Side-chain swaps in a nanobody against a winged helix-turn-helix domain-containing protein

The target, a winged helix-turn-helix domain-containing protein: MHALARRDDPITSHQAAEEVEASGRAASQRQICLLEVWKNPGQTAAEIAAATGLERHVPSRRLPELRKARLVKSGPVRRCTVTGNPSMTWLPMRSEEVSA

The starting nanobody, numbered sequentially along its chain: QVQLVESGGGLVQAGGSLRLSCAASGRIFSNDYMGWFRQAPGKEREFVAVVKWSDGSTDYAHSVKGRFTISRDNAKNTVYLQMNSLKPEDTAVYYCAVNSLSGSGTLGAYWGQGTQVTVSS

Here is the predicted structure of the unmutated complex.
Amino acid sequence: MHALARRDDPITSHQAAEEVEASGRAASQRQICLLEVWKNPGQTAAEIAAATGLERHVPSRRLPELRKARLVKSGPVRRCTVTGNPSMTWLPMRSEEVSA
Amino acid sequence: QVQLVESGGGLVQAGGSLRLSCAASGRIFSNDYMGWFRQAPGKEREFVAVVKWSDGSTDYAHSVKGRFTISRDNAKNTVYLQMNSLKPEDTAVYYCAVNSLSGSGTLGAYWGQGTQVTVSS
């Protein structure tokens, strides 16, 4: 859609600004999660949130995106130190699993 | 598509220093990370250091913090790893990588072929 948005329409301009902010926030959150997985492999999503200061559910949303891109992988399930529940752990991709 | 060429590896005595370079051909986007990983024989590839392309912010593995410094030169599409106070356990093949963390359809990684670093005791 190329139609010039009415510049007087504050809803349209506000929605565009909100979408840019959300996209940037998700990219920053993926960065934080990926680095934490690299530095301290084998944490659950809740443990990553606690270690990084991210809101509790953010790593649960970002880590599957990173897995789809083959930047991280799932590890063994273990009891999470934050929730007390069995939870998936997260690991860096191993060298033989990295695509060229 | 990005091609990465590492250089600067070699043999050095413990306590010595080396500087690695990685030149990228192709486009590096503002939200990409560029950095270094290493793999010792019989071990998994591990994170060493990264720099975010847009703002130059850095992060390091705990094992190298305070000894290694990553830097970038945007004009040359190049990152450097200054490795000081080298130890035999730093012996590994060092790989340069570009990791895209922006956009849902563009996430991914590109790797160089690696450069050998050997630290003799």

The structures and effects described here were all predicted by computation, and none was tested in an experiment.

Step 1. The complex formed by the target and the binder bearing L101V+A109M was predicted to be tighter than with the starting design, the first reference. Both swaps lay in CDR3. L101 had packed against target Q31 and L34 and made a backbone hydrogen bond to target R30, whereas the shorter V101 simply rested against R30 and Q31. A109 had only grazed target L71, and M109 reached lightly to target W38 as well. Elsewhere, binder F47 and V50 gained contact with target L35, V50 left W38, and framework residue R45 traded its contact with target S95 for a backbone hydrogen bond to target R94. Binder Q39 also lost its hydrogen bond to S95. The gain could not be assigned to either swap, and both were carried forward in the new reference.

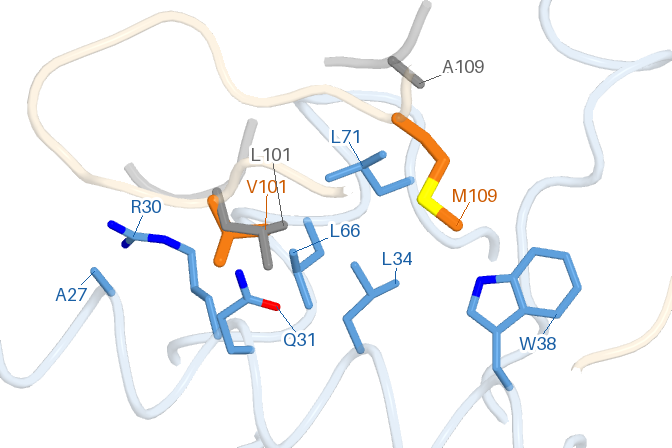
L101V+A109M near target R30, Q31, L34, W38 and L71, with old side chains in gray, new ones in orange and target residues in blue. In every panel, a dashed line is a polar contact in that particular model; some don't hold up in repeat predictions, and the text doesn't count them.

Step 2. For the N99L variant, the predicted verdict was a greatly improved binder. N99, in CDR3, had been hydrogen-bonding to target Q31 in the reference. Leucine gave up that bonding and packed against target L34 and L35, while binder F47 lost its contact with L35. The two target leucines form a greasy patch on a helix, and covering it with a nonpolar side chain was probably worth more than hydrogen bonds that water could also supply. This variant became the reference.

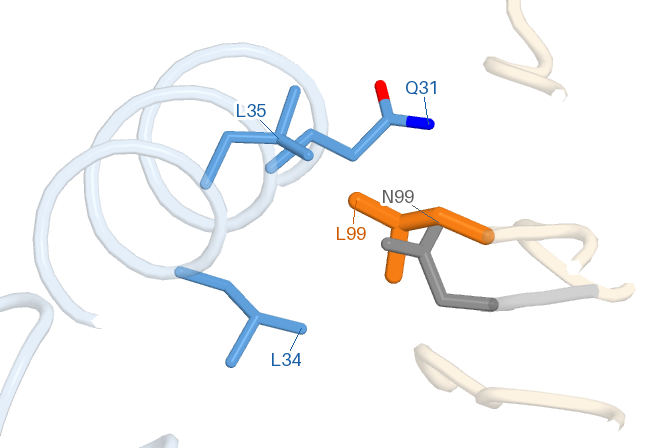
N99L beside target Q31, L34 and L35.

Step 3. In the D59Y+L107W variant, predicted recognition of the target was poorer than in the reference. D59, in CDR2, had formed a salt bridge with target K39; the uncharged tyrosine lay against target L35 instead. In CDR3, L107 had touched target R30 and L71, and tryptophan kept R30 but exchanged L71 for target A69. Losing the charge pair was a plausible cost, although the bulk at 107 may also have mattered. Neither swap was kept.

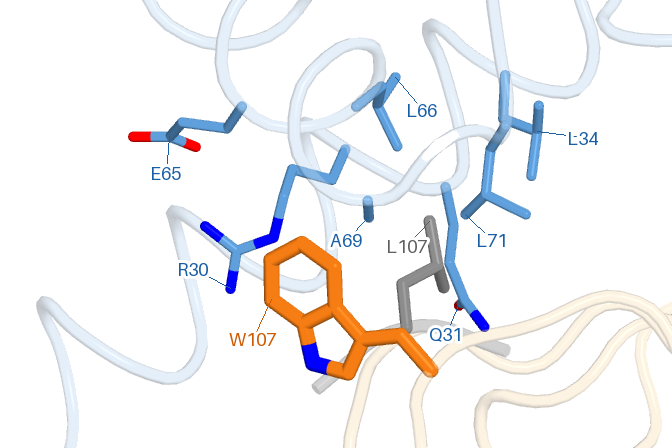
L107W among target R30, L66, A69 and L71.

Step 4. L99N+T106P was predicted to weaken binding greatly. Returning to asparagine at 99 replaced the packing on target L34 and L35 with a backbone hydrogen bond to target Q31. CDR3 position 106 had no lasting contact with the target as either threonine or proline. The result mirrored step 2, which pointed to the loss of leucine, though proline could also have strained the loop. The reference stood.

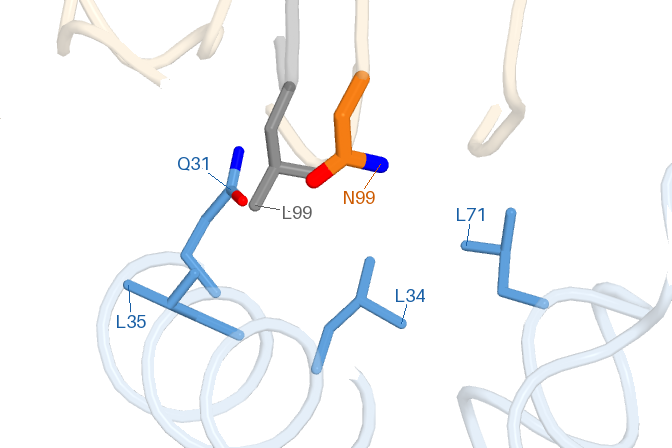
L99N with target Q31, L34, L35 and L71.

Step 5. With D59G+M109T, the complex was likely to be far looser than with the reference. In the reference, D59 paired with target K39, and M109 had by then settled against target L34 and W38. The variant could not be placed on the target with confidence, so its contacts were unknown. Removing a charge and shortening a hydrophobic side chain may have undermined both sites at once. The pair was discarded.

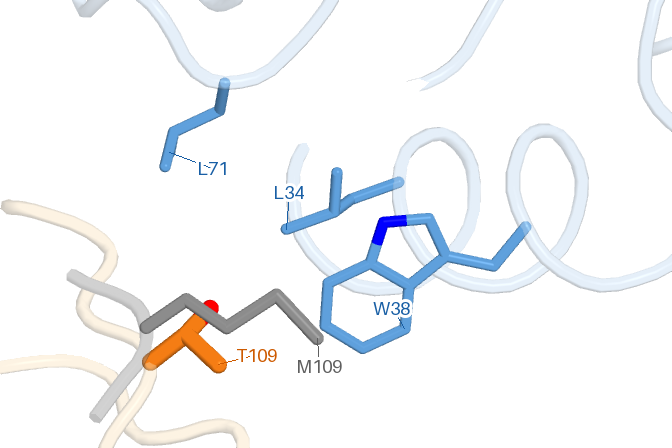
M109T near target L34, W38 and L71.

Step 6. The predicted verdict on N31S+L99P was a roughly equivalent binder. N31, in CDR1, had made a backbone hydrogen bond to target Q31. Serine scarcely met that residue, but its binder neighbors S30 and D32 took up backbone hydrogen bonds to it. P99 let go of target L34 while staying on target L35. The small nonpolar ring and the rearranged CDR1 bonding may together have made up for what was lost. The reference was unchanged.

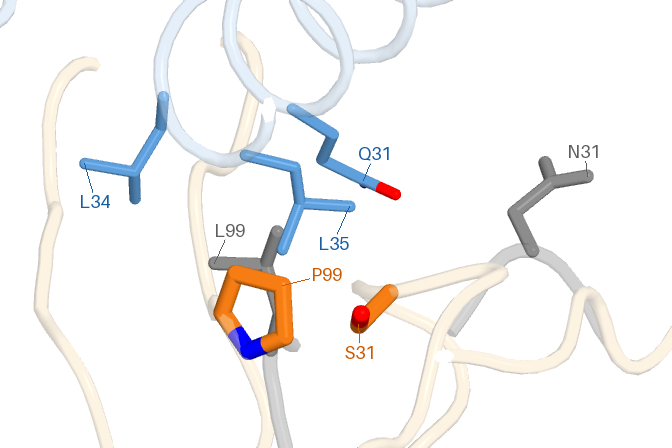
L99P and N31S with target Q31, L34 and L35.

Step 7. Recognition of the target by the N31D+D59A variant was computed to be poorer than by the reference. D31 preserved the backbone hydrogen bond to target Q31, as a main-chain interaction can when the side chain changes. A59 lost the salt bridge to target K39 and found no other steady partner. That loss was the simplest explanation, though the added charge at 31 was not tested separately. Both swaps were dropped.

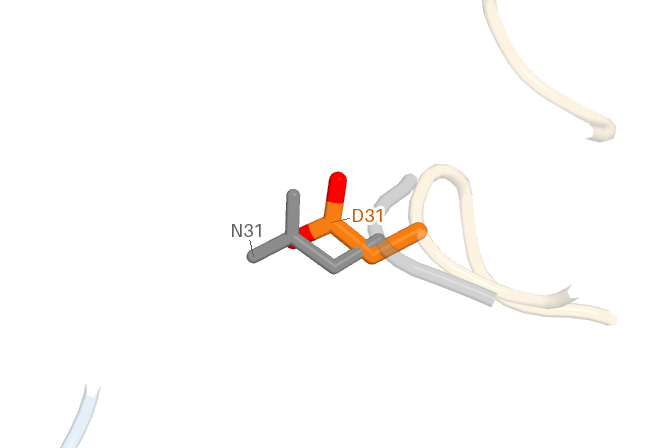
N31D, with no target residue near enough to be drawn.

Step 8. L99F+L107P weakened predicted binding. F99 retained target L34 and L35, reached target W38 and made a backbone hydrogen bond to target Q31. P107 kept target R30 and L71 and added target L66. These richer contacts did not explain the decline; a crowded ring or a stiffened CDR3 may have carried a cost. The reference stayed in place.

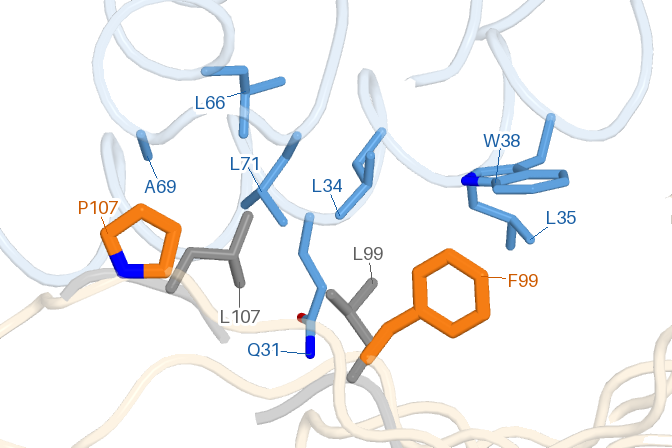
L99F+L107P with target Q31, L34, L35, W38, L66 and L71.

Step 9. The binder bearing L99G+G105Y was expected to form a much looser complex than the reference. Glycine at 99 left no side chain to cover target L34 and L35. G105, in CDR3, had brushed target R30, but tyrosine there made no stable contact. The binder shifted on the target: its framework residues R45 and W111 came away from target W38, and new contacts, including a hydrogen bond from binder K52 to target Q31, evidently did not compensate. Either swap could have caused the movement, and neither was retained.

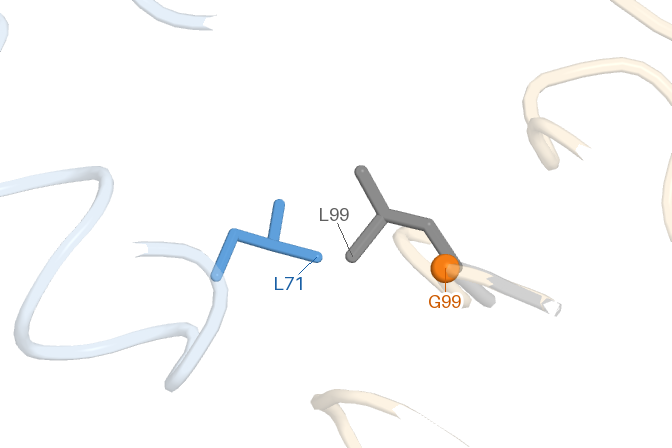
L99G near target L71, with the old binder overlaid on the new pose.

Step 10. For G105T+M109I, the predicted verdict was an impaired binder. T105 lost the faint contact that glycine had with target R30. I109 still packed against target L34 and W38, as methionine had, and added target L71, so the contacts offered little explanation. Both new residues branch close to the backbone and might have restricted the shape of CDR3. The reference was kept.

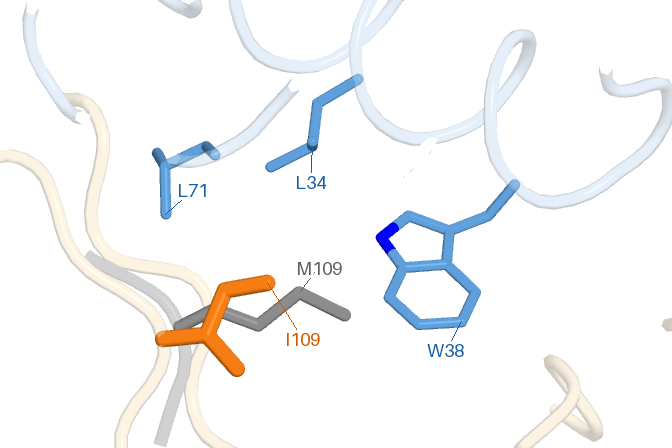
M109I beside target L34, W38 and L71.

Step 11. In the D59T+L99E variant, modelled recognition was about equal to that of the reference. T59 replaced the salt bridge with a hydrogen bond to the same target K39. E99 packed against target Q31, L34 and L35 and hydrogen-bonded to the backbone of L35, while binder R45 and F47 lost contact with target W38. A polar residue could thus be accommodated at 99, perhaps because the carbon stretch of glutamate still covered the leucines. With no gain, the swaps were not adopted.

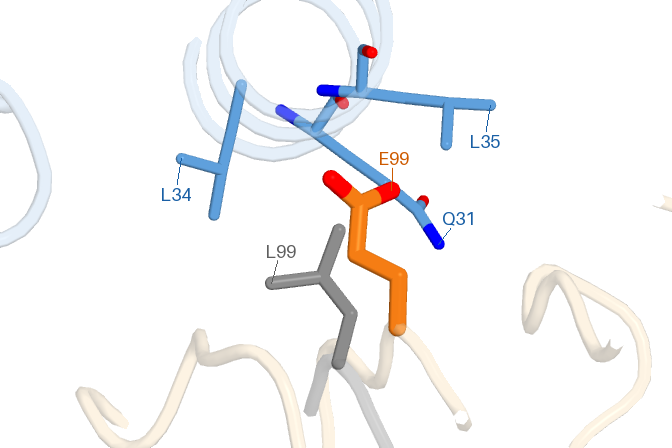
L99E with target Q31, L34 and L35.

Step 12. M109A was predicted to weaken binding. Alanine could not reach target L34 and W38, where methionine had packed, and only skimmed target L71 and V98. This lone swap showed that the side chain at 109 contributed in this background, most likely by covering that hydrophobic surface. M109 remained in the reference.

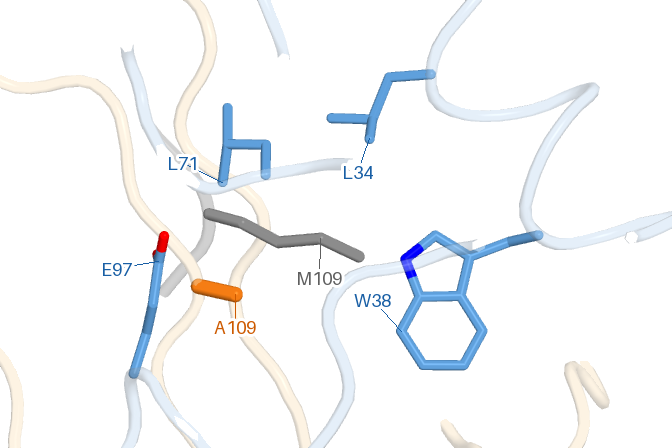
M109A near target L34, W38 and L71.

Step 13. The complex with the M109R binder was likely to be much looser than with the reference. Arginine turned from target L34 and W38 toward target L71 and M93, hydrogen-bonding to the backbone of M93. The damage spread: binder R45 and W111 lost W38, and binder L99 lost target L35. Length alone was therefore not enough at 109, where a positive charge seemed to suit the nonpolar surroundings poorly. The swap was rejected.

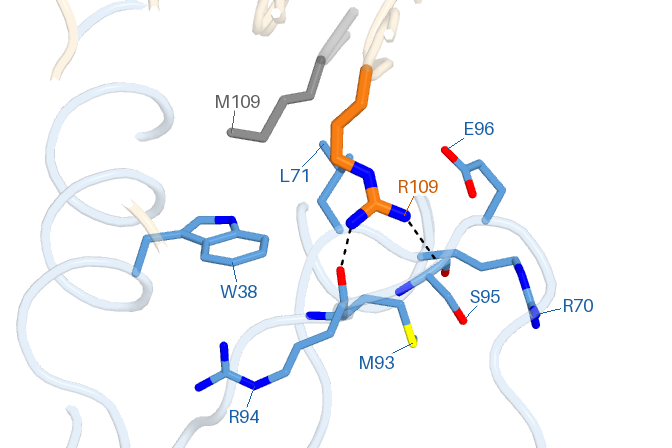
M109R with target W38, L71, M93 and R94.

Step 14. The predicted verdict on S100N+M109W was an improved binder. CDR3 position 100 had no steady contact with the target before or after. W109 packed against target L34 and W38, the same partners as methionine, and its broad, rigid ring may have covered them more fully. An indirect effect of N100 on the loop could not be excluded. Both swaps were carried forward in the new reference.

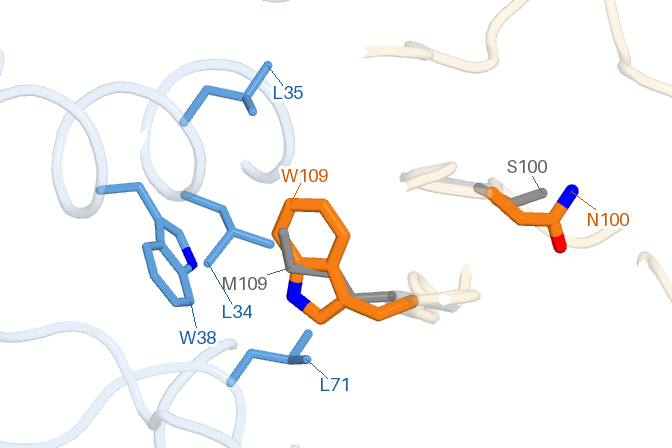
M109W and S100N with target L34, L35, W38 and L71.

Step 15. In the G105F variant, predicted recognition was poorer than in the reference. Glycine had lightly touched target A27 and R30, whereas phenylalanine found no lasting partner. The binder moved on the target, and fresh contacts from binder V50 and W109 to target L35, and from binder L99 to target Q31, did not rescue it. Together with steps 9 and 10, this suggested that the loop needed the small size or backbone freedom of glycine. G105 was retained.

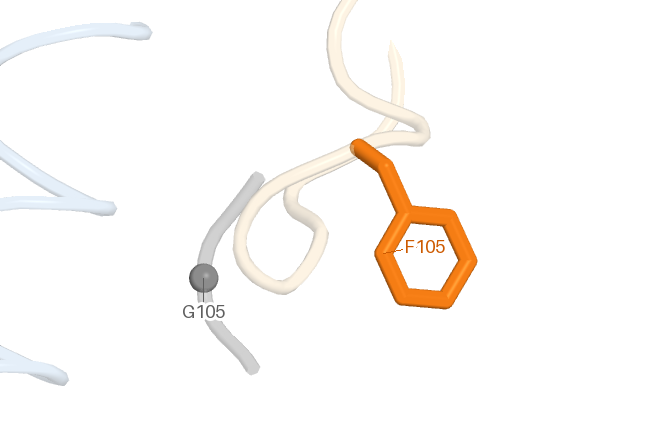
G105F, with the old binder overlaid on the new pose and no target residue close enough to be drawn.

Step 16. Y33L+D59G sharply weakened predicted binding. Y33, in CDR1, had spanned target Q31 and L35, but leucine reached only Q31. G59 gave up the salt bridge to target K39. Although binder V50 gained L35, CDR3 loosened too, with L99 losing L35, L107 losing target Q31 and W109 losing target W38. The swaps may have removed supports that held CDR3 against the helix, but their shares could not be separated. Neither was kept.

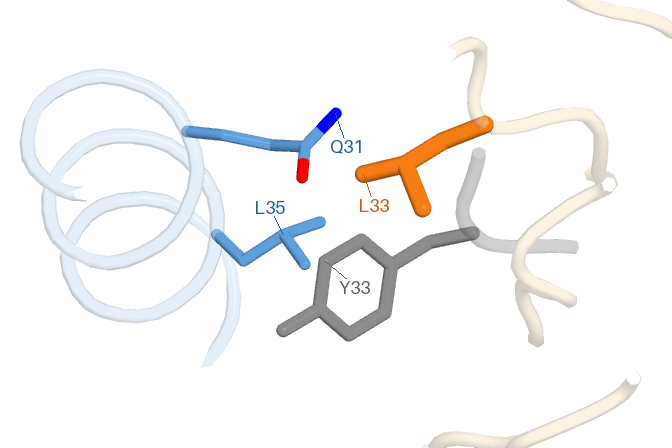
Y33L beside target Q31 and L35.

Step 17. The complex formed with the Y33F binder was likely to be about as tight as with the reference. Phenylalanine packed against target Q31 and L35 just as tyrosine had. The hydroxyl therefore appeared dispensable, with the aromatic ring doing the work. The reference kept Y33.

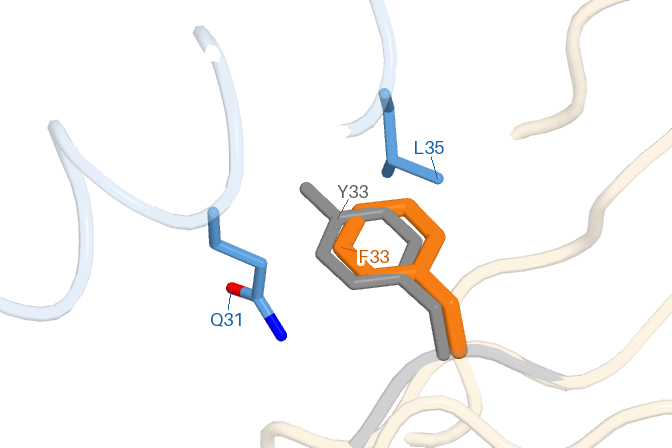
Y33F beside target Q31 and L35.

Step 18. For D59Y+L107F, the predicted verdict was a severely impaired binder. Y59 lost the salt bridge to target K39 and made no steady contact in its place. L107 had rested on target R30 and Q31, and phenylalanine extended this to target L34, L66 and L71, while binder L99 slipped off target L35. As in step 3, an aromatic residue at 107 came together with the loss of D59, so its own effect remained unknown. The reference stood.

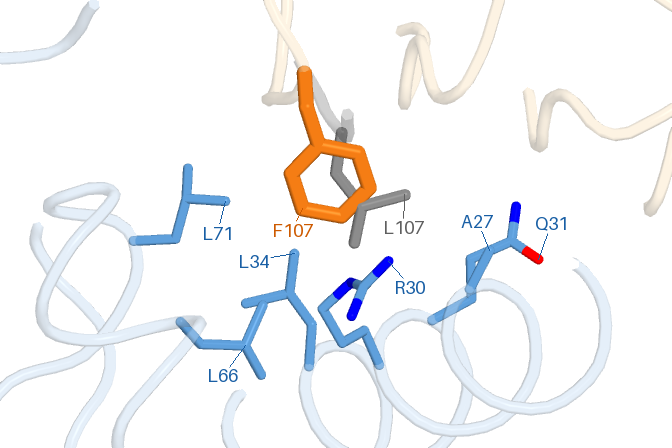
L107F among target R30, Q31, L34, L66 and L71.

Step 19. In the L99Q+W109Y variant, recognition was predicted to be far poorer than in the reference. Q99 held on to target L34 but not target L35. Y109 kept the contacts of tryptophan with target L34 and W38, and binder L107 gained L34. The loss of L35 by residue 99 echoed the asparagine and glycine variants, though the smaller ring at 109 could also have contributed. Both swaps were discarded.

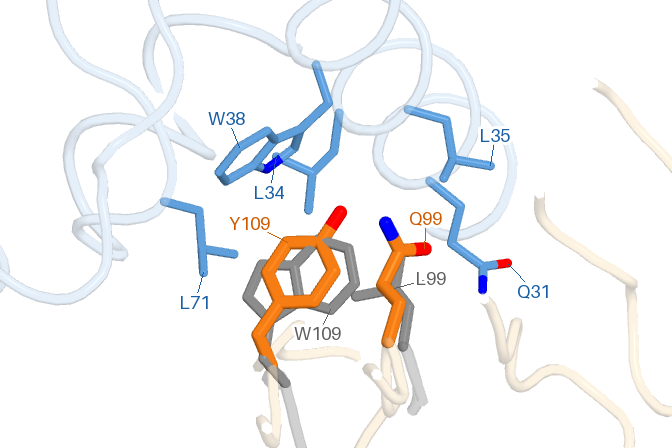
W109Y+L99Q with target Q31, L34, L35, W38 and L71.

The best design overall was the reference from step 14, which differed from the start by N99L+S100N+L101V+A109W. It had a confidently modelled interface and was predicted to bind far better than the starting nanobody.

Its sequence: QVQLVESGGGLVQAGGSLRLSCAASGRIFSNDYMGWFRQAPGKEREFVAVVKWSDGSTDYAHSVKGRFTISRDNAKNTVYLQMNSLKPEDTAVYYCAVLNVSGSGTLGWYWGQGTQVTVSS

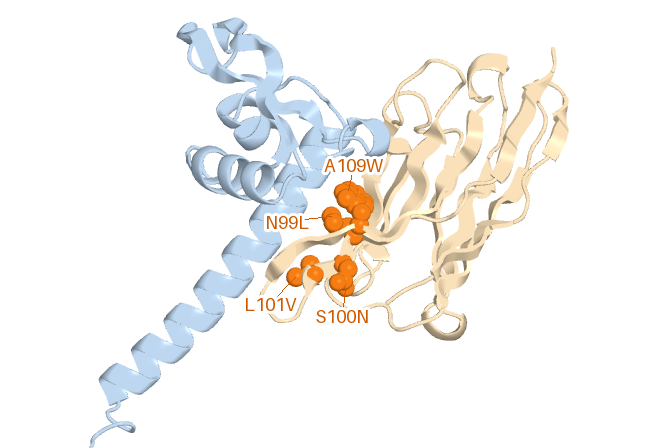
The whole final complex, with the target in pale blue, the binder in pale orange and the side chains that differ from the start as orange spheres.

Taken together, the predictions favored a binder that covered the hydrophobic helix face formed by target L34, L35 and W38. At binder position 99 they favored leucine on L34 and L35. Proline and glutamate, which also reached L35, were tolerated in paired swaps, although that contact did not save the phenylalanine variant. At 109 they favored a large, uncharged side chain on L34 and W38, with tryptophan in the best design and methionine before it. At 33, either tyrosine or phenylalanine served to span target Q31 and L35. Binder F37, R45, F47 and W111 surrounded target W38, and V101 and L107 lay against target Q31, with L107 also on R30.

Around that core, the predictions favored polar partners for the target's positive charges: binder E44 for target R94, a pairing that was never varied, and D59 or perhaps threonine for target K39. Every variant that abandoned K39 fared worse, though each carried a second swap. The changes to avoid were replacing G105, putting alanine or arginine at 109, and using a residue at 99 that left target L35 uncovered. Extra contacts did not by themselves make a better predicted binder, and no variant that replaced L107 improved on its reference.